# Designing a minibinder for a Streptomyces nucleic acid-binding protein

The target is a nucleic acid-binding protein from Streptomyces.

Target sequence: MSTDFPDDLVQLQRDLHATTADLKAFLDQHPGSPEPTDGWTDRPGEGYWRDRQREPSPGWSDDDKAREQELRQQLLDLIDQVHTHPYWESLTGPDLVKARMKLKHVDDEPDEG

Starting binder sequence: SEDEKLANEALAKLEEMIDEGKPDSLLDYFFSIILYFARRNNKKLVKKIVKEIKKKLSKKDEEYYKELPEYIEEEMDEIFVSRKN

In silico complex, binder last:
């Protein structure tokens, strides 16, 4: 059944899974508290690692906020492309619903037992 | 508001499609509307639409209407990806 889908539709679903994973990984690496934490050093503490080397920890930068938005927009675009794919016009009723659910799991390992 | 008016119009059309037994057109229209509000970051109206549609679907006995709520929930989880707690 997974081999019944057009190759471009399968690729869209795989891209969707990859984008979902990227977004989850991004969110895991950026805590929900975007407040910056100032590291501080004296002006250019070029010596060894002492208190002068503490890196600043800015919260969410504008680049990080933009990247989250970019990932979410990519995700929605992929979902849209999956749902509007012409393949679905060949299916009706319960077969359509089952096929849509099957595609969402296209990368799952075959369950032999 | 204008968004709430649009959501109510969409709900009325979705409910008509459910009554007419046209699940193929239902899914296409449903997700076009859901994605429209998702792009506008309006999770509240999406949840409202989903809640009302699932309520309507639960009253139907046809097999394909019984499977739709699970599929819709899986799509909502995908659209509104969040950090796992």
């Amino acid at each position: 059944m997974s081999t019944d889908f057009p190759d471009d539709l399968v690729q869209l679903q795989r891209d969707l899974h990859a984008t979902t994973a990227d977004l989850k990984a991004f969110l895991d690496q950026h805590p929900g508290s975007p407040e910056p934490t100032d590291g501080w050093t004296d002006r250019p503490g070029e010596g060894y690692w002492r208190d002068r080397q503490r890196e600043p920890s800015p919260g969410w930068s504008d680049d990080d906020k933009a990247r989250e938005q970019e990932l979410r927009q990519q995700l929605l675009d992929l979902i849209d492309q999956v749902h509007t794919h012409p393949y679905w016009e060949s299916l009706t009723g319960p077969d359509l619903v089952k096929a849509r659910m099957k595609l969402k799991h296209v990368d799952d390992e075959p369950d032999e037992g | 508001s204008e968004d709430e008016k649009l959501a109510n119009e969409a709900l009325a059309k979705l409910e008509e499609m459910i009554d007419e037994g046209k699940p193929d057109s239902l899914l296409d229209y449903f997700f076009s509307i859901i994605l429209y509000f998702a792009r506008r970051n309006n999770k509240k109206l999406v949840k409202k639409i989903v809640k009302e549609i699932k309520k309507k679907l639960s009253k139907k006995d046809e097999e394909y209407y019984k499977e739709l709520p699970e599929y819709i929930e899986e799509e909502m989880d995908e659209i509104f990806v969040s950090r796992k707690n």

Every structure and every verdict on binding here comes from computer prediction, not from measurement.

## Around the target's His83 and Arg100

What happens when the binder takes p.Asp24Met in helix 2 and p.Ile79Tyr in helix 4? The candidate ranks lower than the starting design, which remains the reference, the best design so far. Met24 still touches target Leu96 but lacks the aspartate's contact with Thr92 and its hydrogen bond to the Gly93 backbone. Tyr79 gives up target Leu76 and hydrogen-bonds to His83. Either exchange could be the costly one.

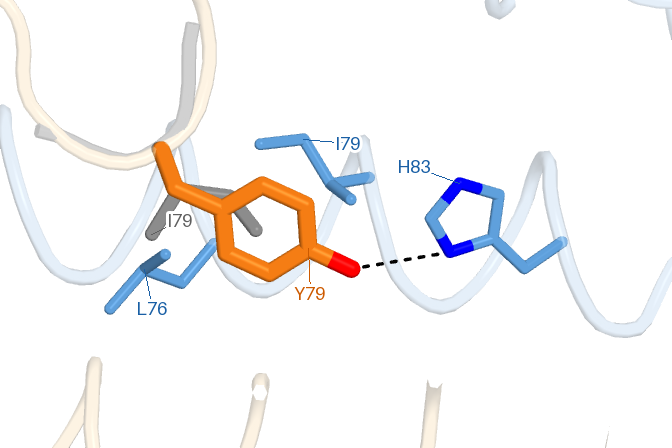
The p.Ile79Tyr substitution beside target Leu76, Ile79 and His83, with the old side chain gray, the new one orange and target residues blue. Throughout, dashed lines are the polar contacts of just the one model drawn; the text counts only contacts that most of the models share.

How does the binder fare with p.Tyr71Phe in helix 4 and p.Lys84Leu in its tail? It ranks about level, and the reference stays. Phe71 lies against target Arg100, Met101 and Lys104 just as tyrosine does, which suggests that the hydroxyl is dispensable. Neither residue at position 84 makes lasting contact with the target.

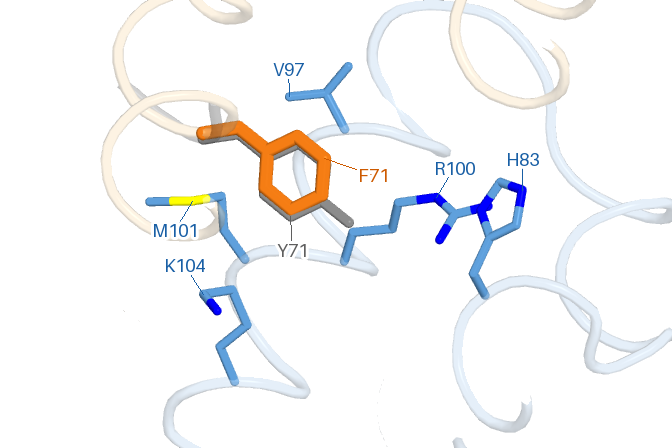
Binder p.Tyr71Phe with target Arg100, Met101 and Lys104.

Does lengthening an acidic side chain in helix 2, through p.Asp28Glu, matter? The ranking hardly moves, so the substitution is not kept. Binder Asp28 forms a salt bridge with target Arg100, whereas Glu28 finds no regular partner. Binder Tyr71 picks up a hydrogen bond to Arg100, so either that compensates or the bridge contributes little.

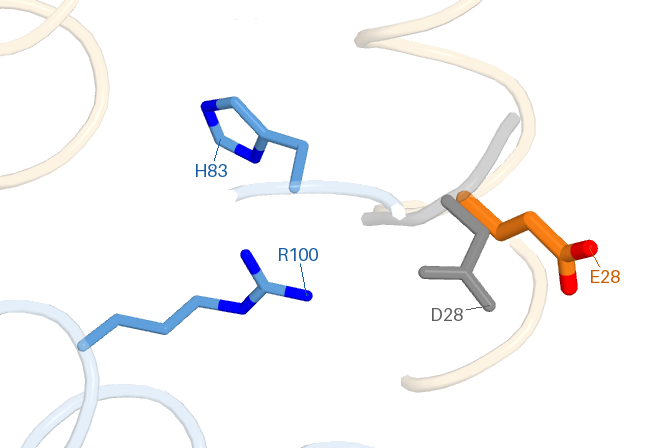
Binder p.Asp28Glu with target His83 and Arg100.

What comes of p.Phe31Gln, a turn further along helix 2? This candidate ranks higher and becomes the reference. Both side chains rest on target His83. Elsewhere, binder Arg83 gains a hydrogen bond to the target's Gly32 backbone, and binder Arg39 loses its salt bridge to Asp80. A flexible, polar amide may suit the histidine's surroundings, though the contacts do not really explain the gain.

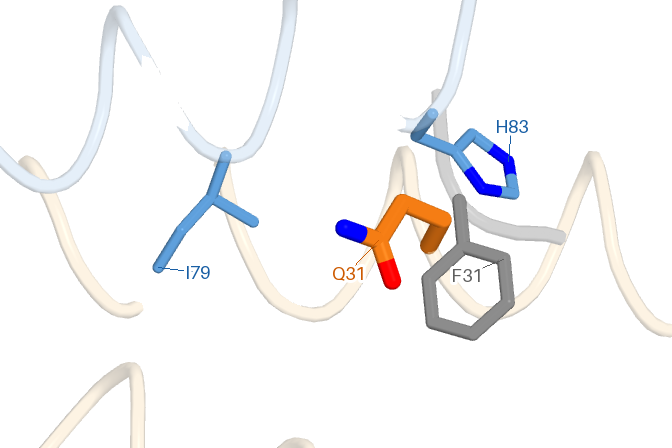
Binder p.Phe31Gln with target Ile79 and His83.

## The surfaces near the target's Val97 and Leu76

What if two tyrosines in helix 4 become acids, with p.Tyr64Glu and p.Tyr71Glu? The pair ranks lower and is dropped. Tyr64 covers target Gly93, Pro94 and Val97, while Glu64 reaches only Pro94. Glu71 touches Val97 and Met101 but no longer lies along Arg100 and Lys104. Their long side chains may offer a better surface to a ring than to an acid, although this candidate cannot separate the two substitutions.

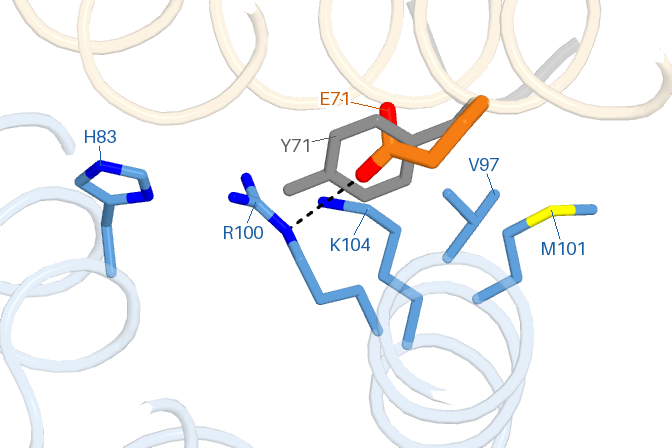
Binder p.Tyr71Glu with target Val97, Arg100, Met101 and Lys104.

How do the branched side chains of p.Gln31Ile in helix 2 and p.Leu68Val in helix 4 perform? They rank below the reference, which is retained. Ile31 still meets target His83, but the shorter Val68 only grazes Val97, where leucine sits snugly. Binder Leu27 also loses target Leu96. Thinner hydrophobic packing, the loss of the amide, or both could be responsible, and new salt bridges to target Arg100 and Asp80 do not make up the difference.

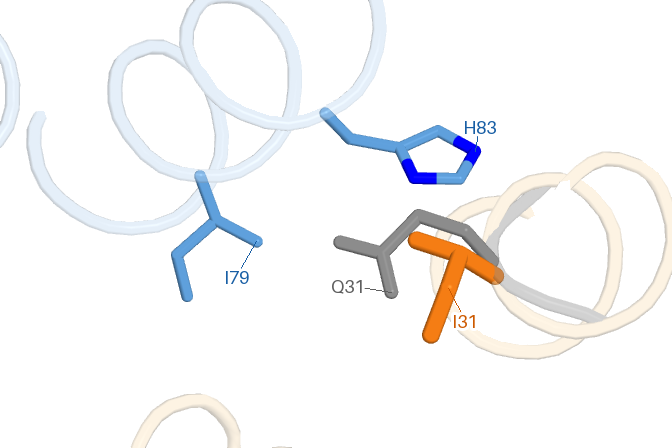
Binder p.Gln31Ile with target Ile79 and His83.

What does a ring do at another helix 2 position, with p.Leu35Tyr? The design ranks lower, so leucine stays. Leu35 contacts target Ile79 and Asp80; Tyr35 keeps Asp80 but trades Ile79 for Leu76, which binder Arg39 stops touching. The larger side chain probably displaces its neighbor instead of adding useful packing.

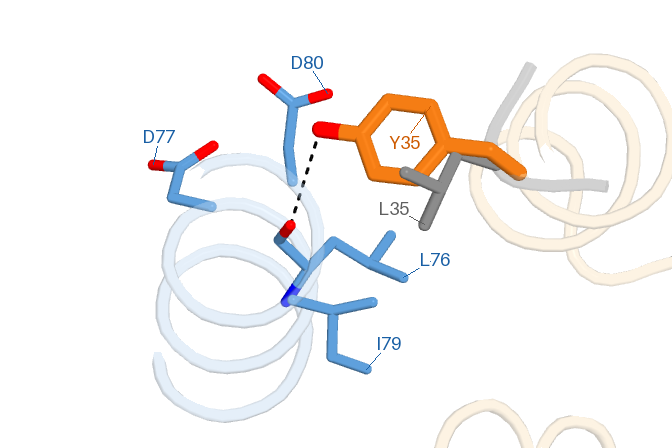
Binder p.Leu35Tyr with target Leu76, Asp77, Ile79 and Asp80.

And if p.Tyr64Glu is paired with p.Asn41Arg, in the loop after helix 2? The candidate ranks higher, and both substitutions enter the reference. Asn41 has no steady partner, and Arg41 just brushes target Gln69. Glu64 again keeps only Pro94. These modest contacts leave the gain unexplained. Still, Glu64 is evidently tolerated, which points to p.Tyr71Glu as the likelier burden in the earlier pair.

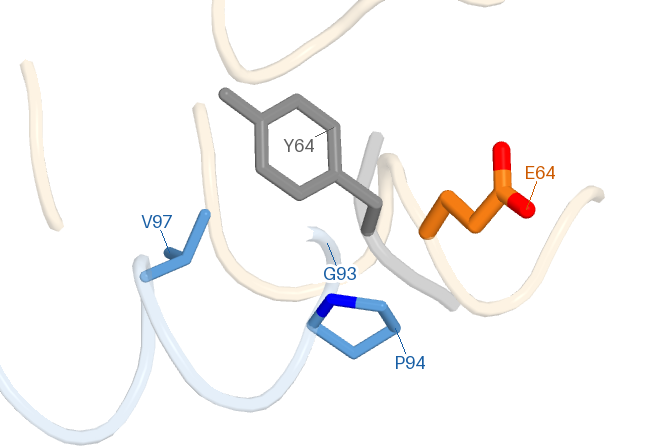
Binder p.Tyr64Glu with target Gly93, Pro94 and Val97.

## Beside the target's Lys104 and Leu96

What follows from reversing a charge in helix 4 with p.Glu78Lys? The design ranks far lower, and the reference is unchanged. Glu78 hydrogen-bonds to target Gln13, leans on Leu16 and Ile79, and forms a salt bridge with Lys104. Lys78 makes only glancing contact with Leu75, Ile79 and Lys104. Replacing an attraction to Lys104 with a like charge is the probable cause.

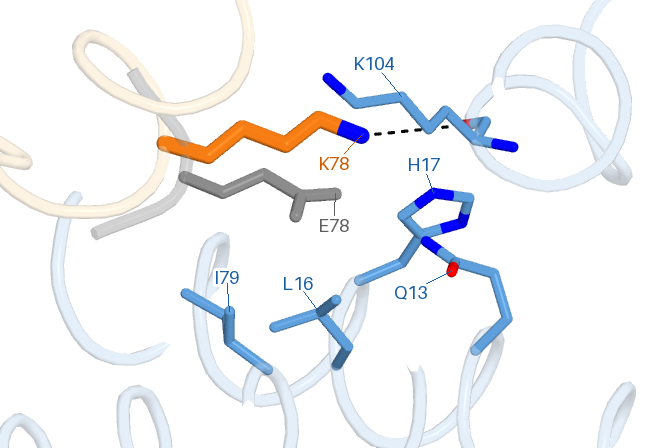
Binder p.Glu78Lys with target Gln13, Leu16, Ile79 and Lys104.

What about p.Glu78Arg together with p.Glu75Asp in the same helix? This candidate also ranks far lower and is set aside. Asp75 preserves its salt bridge with target Lys104. Arg78 touches Leu16 and hydrogen-bonds to His17, but the links to Gln13 and Lys104 are gone. The shortened Asp75 may contribute, yet the lysine result suggests that losing the acid at position 78 is enough to account for the drop.

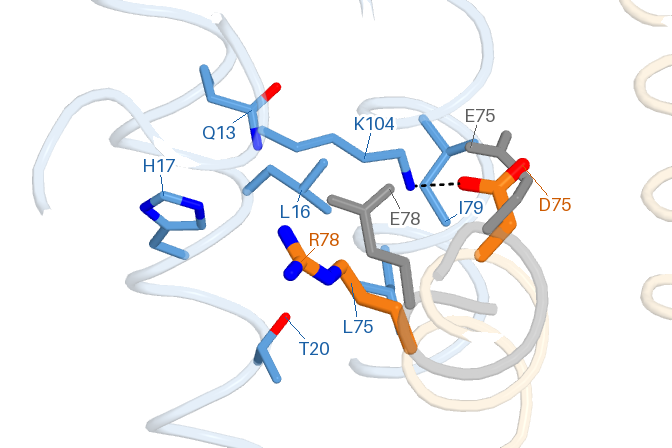
Binder p.Glu78Arg and p.Glu75Asp with target Gln13, Leu16, His17 and Lys104.

How does helix 2 respond to the adjacent rings of p.Leu27Phe and p.Asp28Tyr? The result ranks higher and takes over as the reference. Binder Leu27 only skims target His83 and Val97, whereas Phe27 settles against Leu96, Val97 and Arg100. Position 28 exchanges the hydrogen bond it has been making to His83 for one to the Trp88 backbone, and its ring also covers Leu96. Binder Glu75 now bonds to His83, and Arg39 regains target Asp80. Fuller burial of the hydrophobic patch plausibly helps, though neither ring can be credited alone.

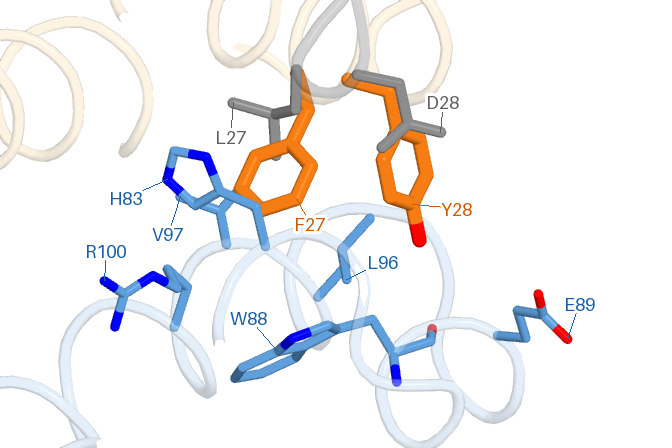
Binder p.Leu27Phe and p.Asp28Tyr with target Trp88, Leu96, Val97 and Arg100.

## The binder's loops and the helices beside them

What is the effect of p.Leu68Asn in helix 4 with p.Arg83Ser in the tail? Together they rank far lower, and neither is kept. The polar Asn68 loses leucine's contact with target Val97. Binder Arg83 hydrogen-bonds to the backbone of target Leu27, His30 and Gly32 and lies against Leu27 and Pro31, but the short serine retains only a contact with Leu27. A hydrophobic contact and a polar anchor disappear at once, so their shares are uncertain.

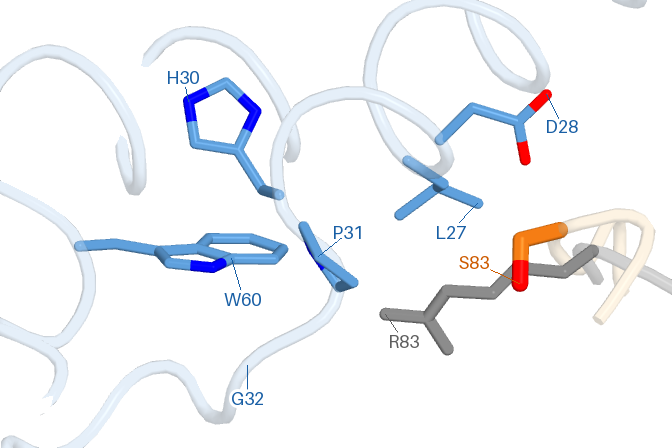
Binder p.Arg83Ser with target Leu27, His30, Pro31 and Gly32.

Where do p.Glu67Val in helix 4 and p.Arg83Phe in the tail leave the design? It ranks lower, and the reference holds. Val67 adds target Pro94 and Val97 to the existing contact with Lys98. Phe83, which cannot donate side-chain hydrogen bonds, has no stable contact, and binder Val81 loses its backbone bond to target Arg72. A loosened tail may outweigh the extra packing, in keeping with the serine candidate.

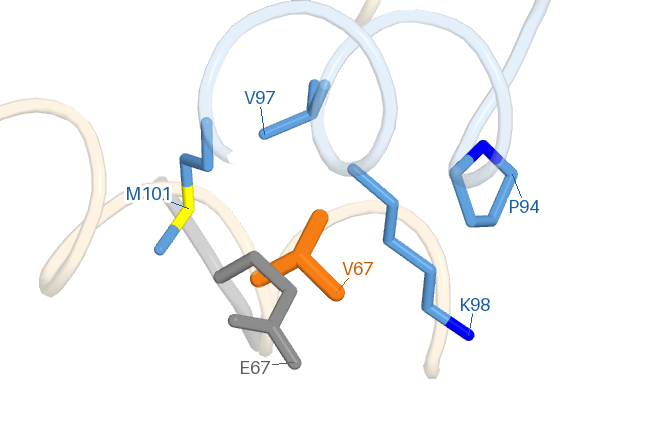
Binder p.Glu67Val with target Pro94, Val97 and Lys98.

What does the longer side chain of p.Val81Met do in the tail? The candidate ranks far lower, so valine remains. Met81 keeps valine's contacts with target Thr20, Leu23 and Lys24 and the backbone bond to Arg72, and it even reaches Leu27. However, binder Phe27 loses Val97, Leu35 loses Leu76, and Arg83 loses its bond to His30. Methionine may be too long for this site, shifting the binder at a cost to contacts elsewhere.

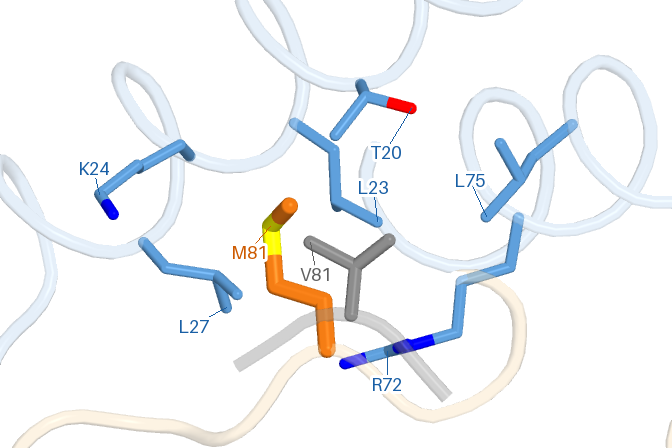
Binder p.Val81Met with target Thr20, Leu23, Lys24, Leu27 and Arg72.

Do p.Arg41Lys in the loop and p.Glu70Arg in helix 4 make a difference? The candidate ranks about the same, and the reference stands. In the reference, Arg41 forms a salt bridge with target Glu68 but also sits near the positive Arg72. Lys41 engages neither, so it may shed an attraction and a repulsion together. Position 70 touches target Met101 with either charge.

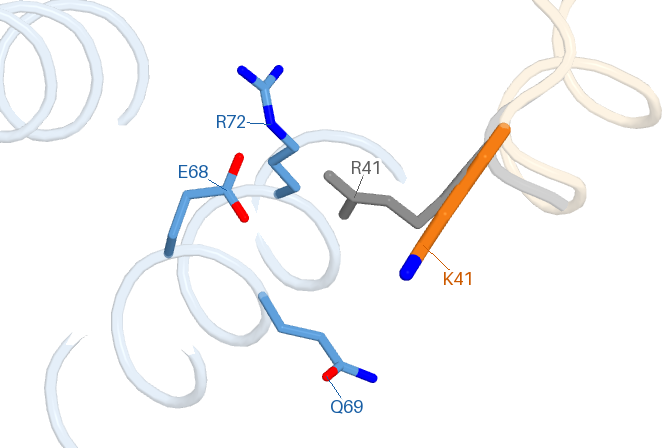
Binder p.Arg41Lys with target Glu68, Gln69 and Arg72.

How does a positive charge fare in helix 2, with p.Tyr28Lys? It ranks lower and is not adopted. Lys28 forms a salt bridge with target Glu89 but gives up tyrosine's hydrogen bond to the Trp88 backbone and its contact with Leu96. Binder Leu68 also slips off Val97. Because this substitution comes alone, it shows that tyrosine is preferred to lysine here, probably because it both packs and hydrogen-bonds.

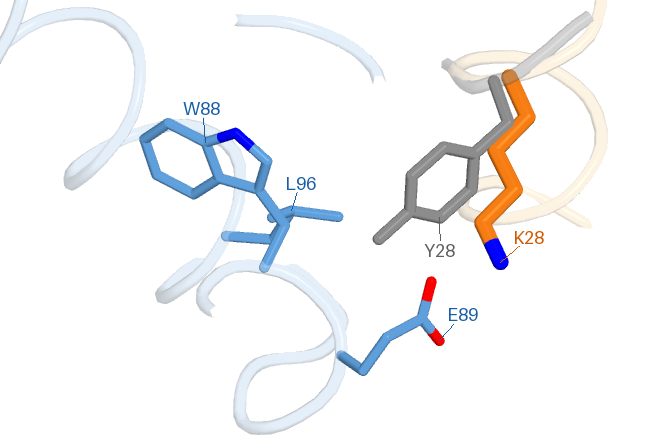
Binder p.Tyr28Lys with target Trp88, Glu89 and Leu96.

## What the target asks of a binder

The best design carries p.Leu27Phe, p.Asp28Tyr, p.Phe31Gln, p.Asn41Arg and p.Tyr64Glu. It ranks far higher than the starting design, and its interface is predicted with confidence.

Final binder sequence: SEDEKLANEALAKLEEMIDEGKPDSLFYYFQSIILYFARRRNKKLVKKIVKEIKKKLSKKDEEEYKELPEYIEEEMDEIFVSRKN

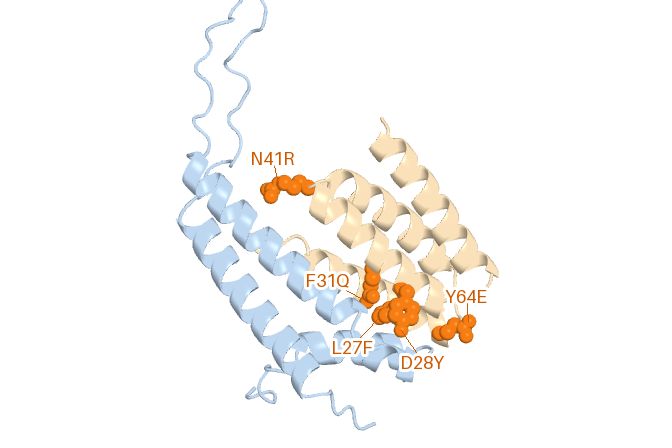
The whole final complex, with the target pale blue, the binder pale orange and side chains that differ from the start shown as orange spheres.

The predictions favor an acid at binder position 78, facing target Lys104, with Glu75 alongside it. In the tail they favor a compact valine at 81 against target Thr20, Leu23 and Lys24. They also appear to favor arginine at 83, bonded to the target backbone from Leu27 to Gly32, although that position is only changed together with others.

Over the target's Leu96 and Val97, the preferred arrangement is hydrophobic cover from binder Phe27, Tyr28 and Leu68, with a ring at 71 along Arg100, Met101 and Lys104. Glutamine at 31 outranks phenylalanine beside target His83, and leucine at 35 outranks tyrosine near Leu76. Binder positions 41, 64, 70 and 84 seem more permissive.

The models argue most strongly against a positive charge at 78, extra length at 81, and stripping both Leu68 and Arg83 of their contacts. An added salt bridge or hydrophobic contact does not by itself improve predicted binding, so each is best weighed against what it displaces.